The surface that the nanobody covered on muconolactone D-isomerase joined a short loop, bearing both charged and aromatic side chains, to a largely hydrophobic patch and a neighboring acidic stretch. No structure or outcome described here came from an experiment; all were computed, and any statement about binding is a prediction.

Target: MKILAIEHDPPNVTEDQFTKPLLVEEAQRAWELYQAGIIRELYFRADRYEAVLVLECADVDEARSVLETLPLMREKLIGFELIPLVAYPGFARLFAPEATAIPSETGAQ

Starting nanobody: QVQLQESGGGLVQAGGSLRLSCAVSGIFELLGQFYWYRQAPGKQRELVAIIRGFDDTDYADSAKGRFTISRDNTKNTVYLQMDNLKPEDTAVYYCNARWGYERYWGQGTQVTVSS

The two are predicted to dock like this:
């Protein structure tokens, strides 16, 4: 399933805790998860530099376990809100005969 | 490589104004979050102002109504306009930028406000 992960900042985290070696380790782990197809998309918000991830996992518990393998999560420097997603159903209305039937020549005048 | 360089500091009389500049080099875009901090001798560094994406701004209580953070993307520069300066504003002022989890610091510029 698709799960949206939105970063939030934990309390009492200072900027100097985001060291270059830790950020390199973070990028390496994120790369591994991306190559494995677990992280499908990675972004930062343009209004605040907080991460937004689209995950492919079985459920929220698996997504949480996977995110905890990120170095910044392990060090408790970031957190994520996890939002499971379902597909948009509305396009099915365009192809369902009983829901979107176009008047036929037998019924339309 | 990202580099930040502050300028515009100096000596000013109480009630005066200064405009600090933070020139950003090695950045392809100014889409990050930018901060002004200050540090007086013997004190902890404190946040003064923030500018975020879409020019969303925020200020410490000590700066509200007197200081204005802004940026000019055509010049790759962030500004701090400081009005009605007080002796308590005397400090080294630092520009800081955040791109994702990366943070970059300038060298600082001294502001001295005499009574």

Residues are numbered sequentially along each chain, without an antibody scheme. In the starting model, binder Q33 in CDR1 and R52, G53 and F54 in CDR2 lay along the target loop at A46 to R48. From CDR3, R98 and W99 met target Y49, Y101 occupied the hydrophobic patch, and R103 paired with target E15. This design was the first incumbent. Each mutant was built from the incumbent of the moment, and its changes, always in the binder, were kept only if it ranked better.

The mutant L31->I, R52->I, R98->F ranked worse, and it could not be placed reliably on the target. Binder R52 had rested on target R48, and R98 had hydrogen-bonded to the backbone of target Y49. Phenylalanine's side chain cannot make that bond, which may have mattered, though the changes were not separated.

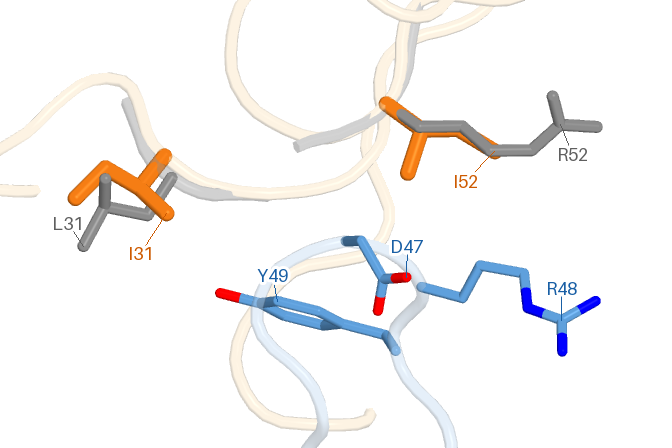
R52->I and L31->I overlaid on the incumbent's pose near target D47, R48 and Y49, with old side chains gray, new ones orange and target residues blue. Only one of the repeated predictions is pictured each time, with dashes for its possible hydrogen bonds; some don't hold up in repeat predictions, and the text doesn't count them.

With L31->S, G32->T and G100->S, the ranking was essentially unchanged. All three original residues had only grazed target Y49 and its surroundings, so small polar replacements perhaps had little to disturb. The mutant's pose was uncertain, however, and the incumbent stayed.

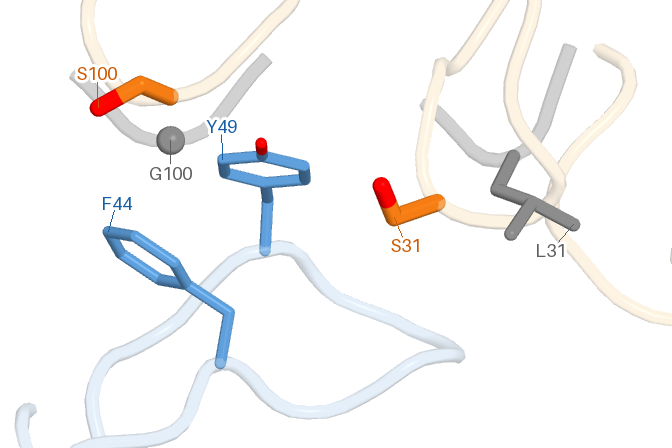
G100->S and L31->S beside target F44 and Y49.

Combining Q33->F, W99->Y and E102->L gave a mutant that ranked worse. The original side chains had lain against target R48, Y49 and L23, respectively. Leucine might seem a natural partner for L23, but no dependable pose emerged to show how any replacement fitted.

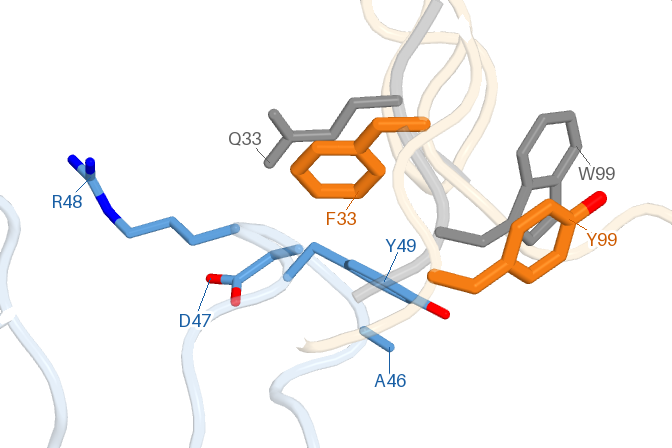
Q33->F and W99->Y near target A46 to Y49.

The aromatic set Y35->W, R98->Y, E102->Y ranked worse and left the binding mode unresolved. Binder Y35 had made no steady contact, whereas R98 had engaged target Y49 and E102 had touched target L23. Rigid rings may have been poor substitutes for those flexible, charged side chains.

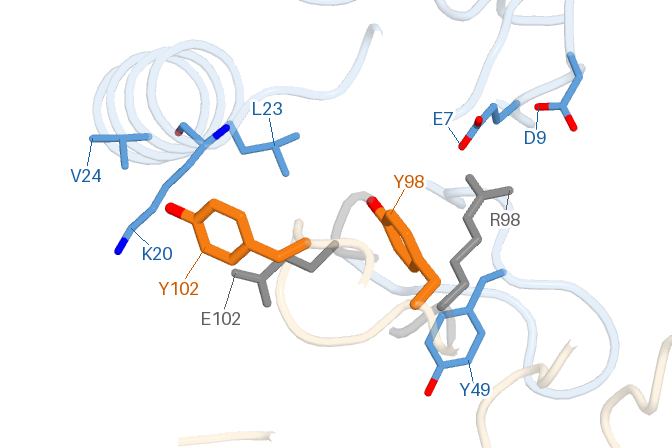
R98->Y and E102->Y overlaid on the incumbent's pose near target E7, L23 and Y49.

G53->S with W99->R ranked worse, with no trustworthy placement. Binder G53 had shared a backbone hydrogen bond with target D47, which serine could in principle retain. Arginine removed the broad indole that had lain against target Y49, a possible cost.

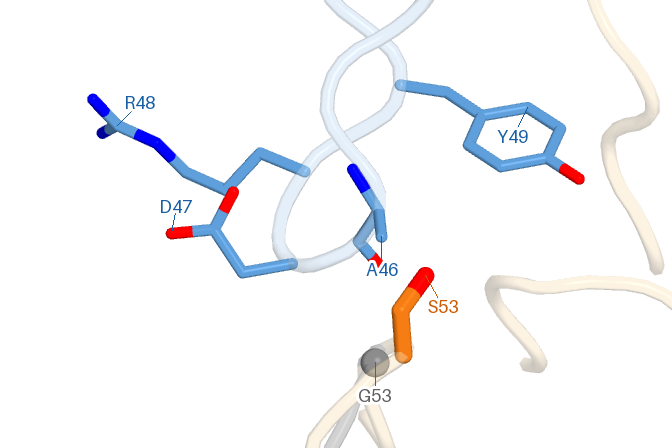
G53->S overlaid on the incumbent's pose beside target A46 to Y49.

The pair Y101->F, R103->K ranked worse. Binder Y101 had nestled among target F18, L23, F44, L72 and I78 while hydrogen-bonding to E7, and R103 had formed a salt bridge with target E15. The changes kept ring and charge but removed the hydroxyl and guanidinium. The pose was unreliable, so the importance of those groups could only be inferred.

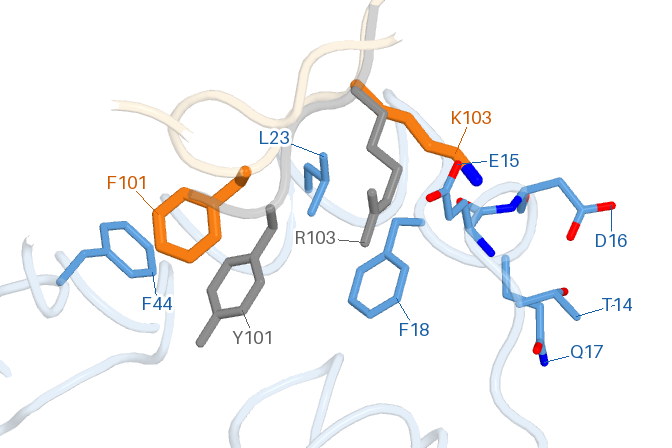
Y101->F and R103->K overlaid on the incumbent's pose near target E15, F18, L23 and F44.

A mutant carrying F54->L and Y101->N ranked worse and found no convincing position. Binder F54 had covered target A46 and D47. The more drastic change was probably at 101, since a short, polar asparagine could hardly fill the hydrophobic patch as tyrosine had.

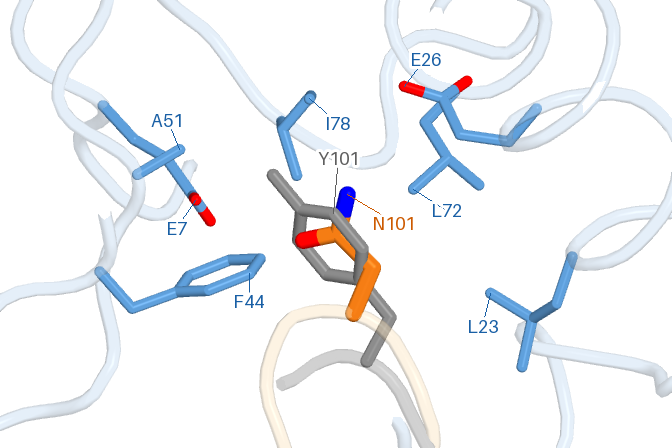
Y101->N among target E7, L23, F44, L72 and I78.

Y35->R together with G53->D ranked worse. Aspartate introduced a negative charge at the binder position that had bonded to target D47, while arginine replaced a ring with no steady target contact. Repulsion was conceivable, but the model was too uncertain to show it.

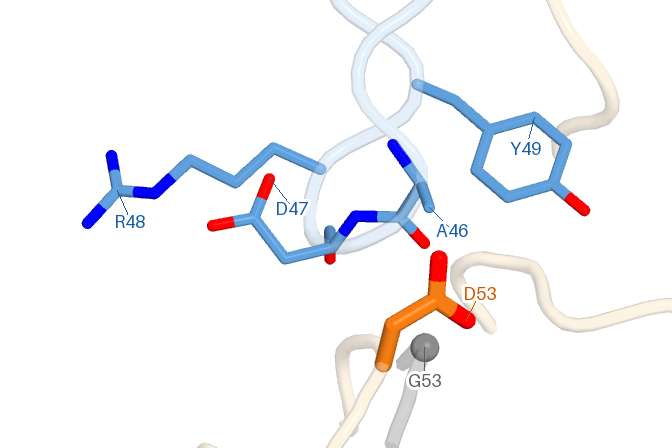
G53->D beside target A46 to Y49.

When G32->E was paired with F54->P, the mutant ranked worse and lacked a well-defined pose. Binder G32 had barely reached target Y49. Proline removed the ring that had rested on target A46 and D47, and may also have distorted CDR2 next to its backbone bond.

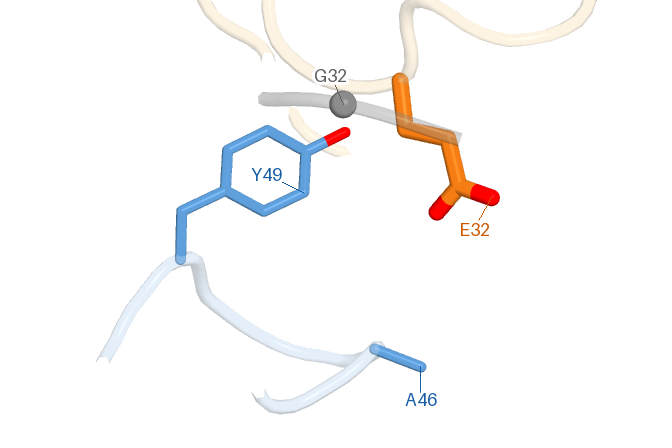
G32->E near target A46 and Y49.

The combination L31->V, G53->N, R98->I ranked worse, without a credible placement. Valine altered a marginal contact, and asparagine added a polar group near target D47. Isoleucine, like phenylalanine earlier, could not reproduce the side-chain bond from binder R98 to the backbone of target Y49.

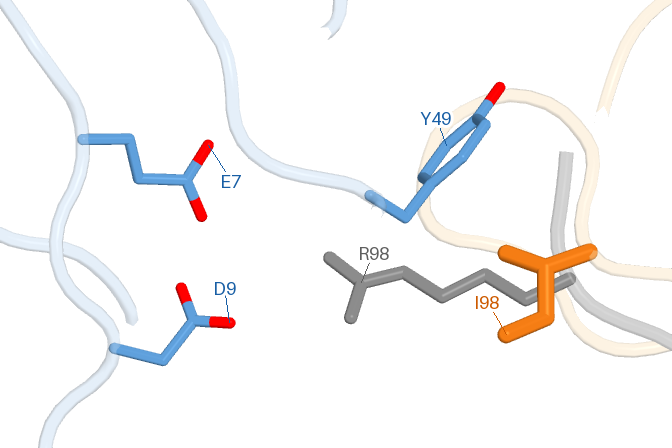
R98->I near target E7, D9 and Y49.

G100->E with Y101->H ranked worse, and its orientation remained in doubt. Histidine offered the hydrophobic patch a smaller, more polar ring, and glutamate put a charge where glycine had brushed target F44 and Y49. Either could have been unfavorable.

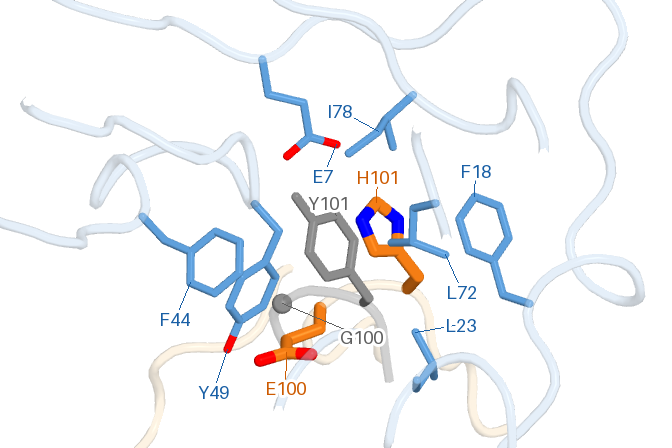
Y101->H and G100->E among target E7, F18, L23, F44 and Y49.

The mutant L31->E, R52->Y ranked better and became the incumbent. Binder Y52 still lay against target R48 and now hydrogen-bonded to it, while E31 only skimmed target Y49. Replacing an arginine that faced another arginine with a neutral, polar ring plausibly helped, although neither change was tested alone. Elsewhere, binder R98 gained a salt bridge with target E7, and R103 came to rest on target F18.

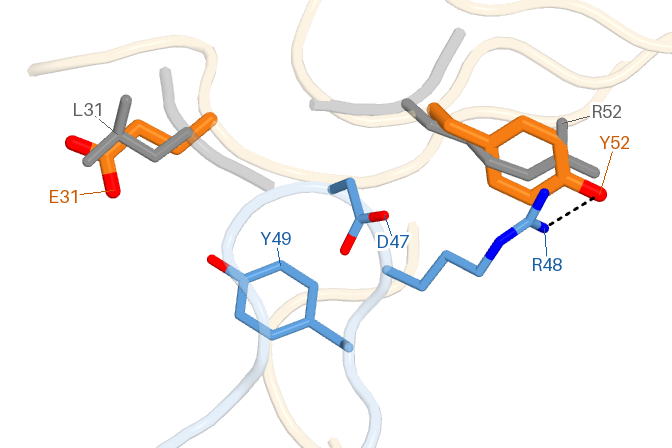
R52->Y and L31->E beside target D47, R48 and Y49.

On this background, F54->D, D58->E and R98->K ranked far worse, giving no reliable pose. Binder R98 had been pairing with target E7 and D9 while bonding to the backbone of Y49, an arrangement that lysine's single amino group might not sustain. The ring of binder F54 was also lost; D58 had made no steady contact.

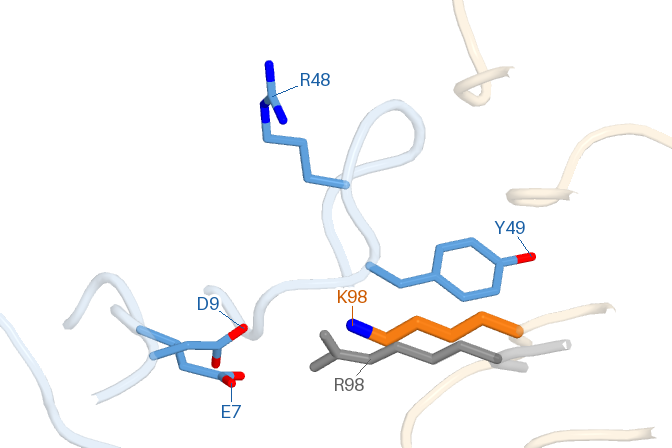
R98->K near target E7, D9, R48 and Y49.

F54->D with W99->Y also ranked far worse. In the incumbent, binder W99 had both leaned on target Y49 and hydrogen-bonded to it, while F54 covered target A46 and D47. With the mutant's pose unsettled, the loss could not be assigned to either site.

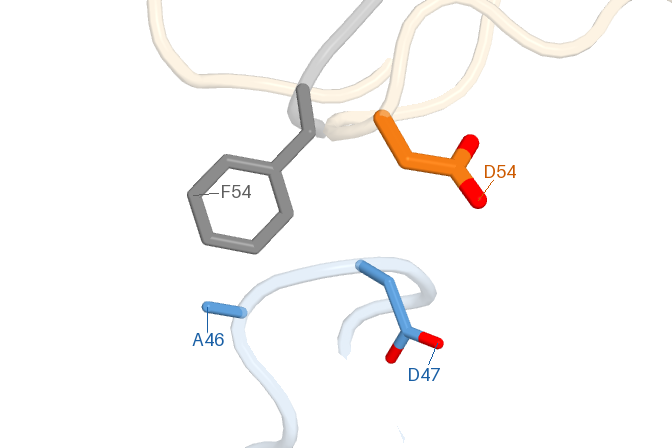
F54->D beside target A46 and D47.

The pair F54->D, R98->K ranked far worse, again without a secure placement. Leaving binder D58 intact brought no rescue, so the earlier drop had not required that change. The contributions of aspartate and lysine remained entangled.

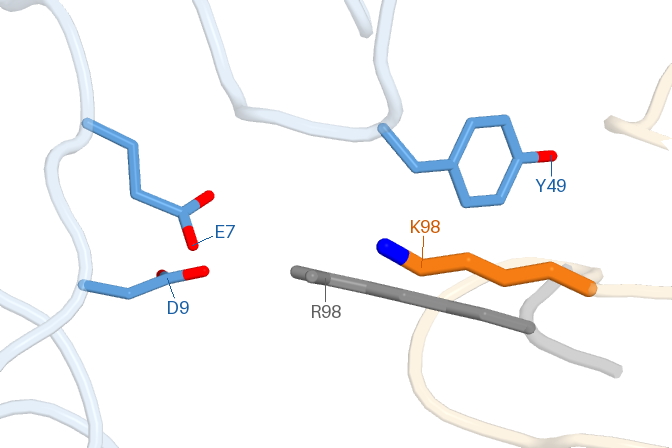
R98->K beside target E7, D9 and Y49.

G32->L, G53->L and F54->D together ranked far better, and this mutant became the incumbent. Binder L53 kept the backbone bond to target D47 and spread its side chain across A46, D47, R48 and Y49. That added packing was the likeliest source of the gain, since L32 only grazed target Y49 and D54 sat close to the like charge of target D47. Leucine may have compensated for the missing phenylalanine, which would explain why D54 was tolerated here. Binder Y37 gained a hydrogen bond to target E15, while R98 lost its salt bridge to target E7 and W99 largely withdrew from target Y49.

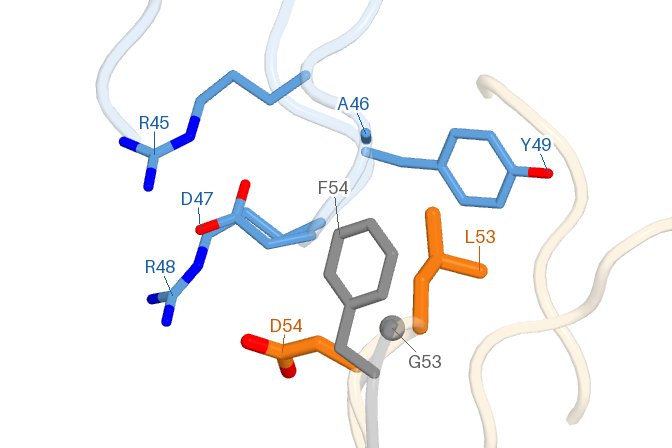
G53->L and F54->D along target R45 to Y49.

The mutant G100->P, R103->K ranked far worse. Binder P100 did pack against target F44 and Y49, but K103 lost arginine's salt bridge to target E15 and its contact with F18. The binder framework also gave up the links from Y37 to target E15 and from R45 to target D16, while Q33 moved its bond from the backbone of target Y49 to that of A46. The contacts suggested a shifted interface with a poorer hold on the acidic stretch.

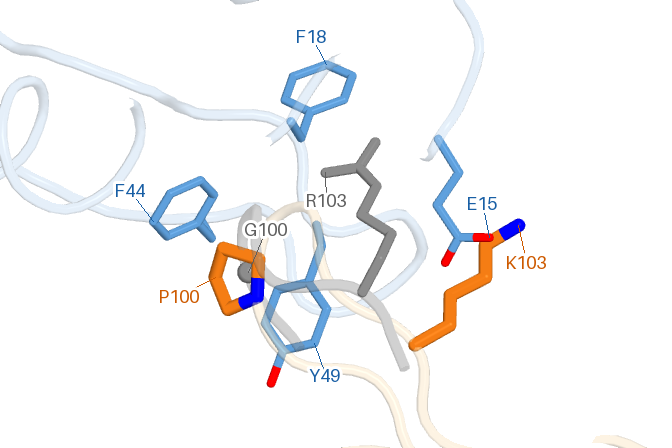
R103->K and G100->P near target E15, F18, F44 and Y49.

L53->R, W99->Y and G100->E ranked far worse. Binder R53 kept the backbone bond to target D47 and added one to the backbone of target R45, but no longer packed on D47 or R48. Binder Y99 and E100 settled against target Y49 and F44, respectively, and binder R45 gained a salt bridge with target E15, while R103 left target F18. Losing leucine's fit and bringing a charge against F44 may have outweighed the new contacts.

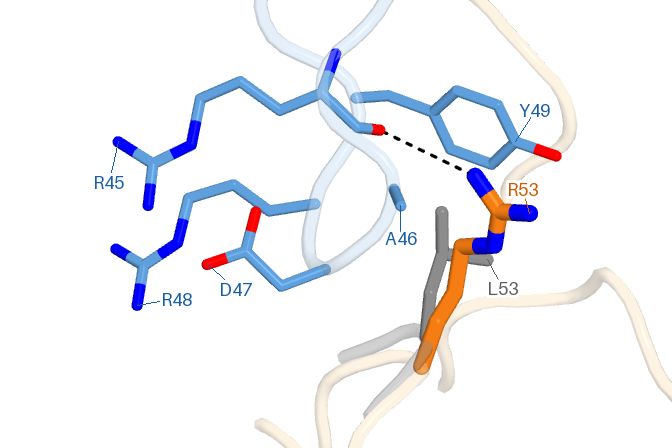
L53->R along target R45 to Y49.

The best design overall carried L31->E, G32->L, R52->Y, G53->L and F54->D. It ranked far better than the start, with a predicted interface of moderate confidence.

Final nanobody: QVQLQESGGGLVQAGGSLRLSCAVSGIFELELQFYWYRQAPGKQRELVAIIYLDDDTDYADSAKGRFTISRDNTKNTVYLQMDNLKPEDTAVYYCNARWGYERYWGQGTQVTVSS

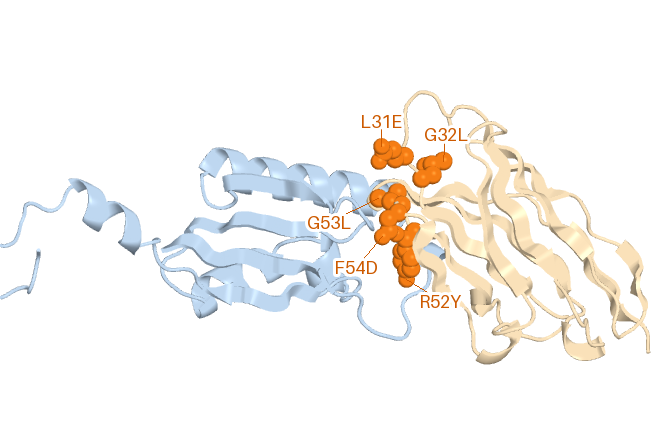
The final complex, with the target pale blue, the binder pale orange and side chains that differ from the start as orange spheres.

Because changes always came in groups, the preferences at single positions remained inferences. At the target loop from A46 to Y49, the predictions favored a hydrophobic leucine at binder 53 with its backbone bonded to target D47, and a tyrosine at 52 against target R48, which binder D56 also met in a salt bridge. Binder Q33 and R98 supplied hydrogen bonds to the backbone of target Y49. The hydrophobic patch suited tyrosine at binder 101, its ring packed and its hydroxyl available to target E7. The acidic target pair E15 and D16 suited arginines at binder 103 and 45, supported by framework Y37 and W105.

Binder positions 31 and 32 appeared more permissive. The predictions argued against replacing Y101, exchanging R98 or R103 even for lysine, or putting polar or charged side chains at 53, and they favored aspartate at 54 only in the company of L32 and L53.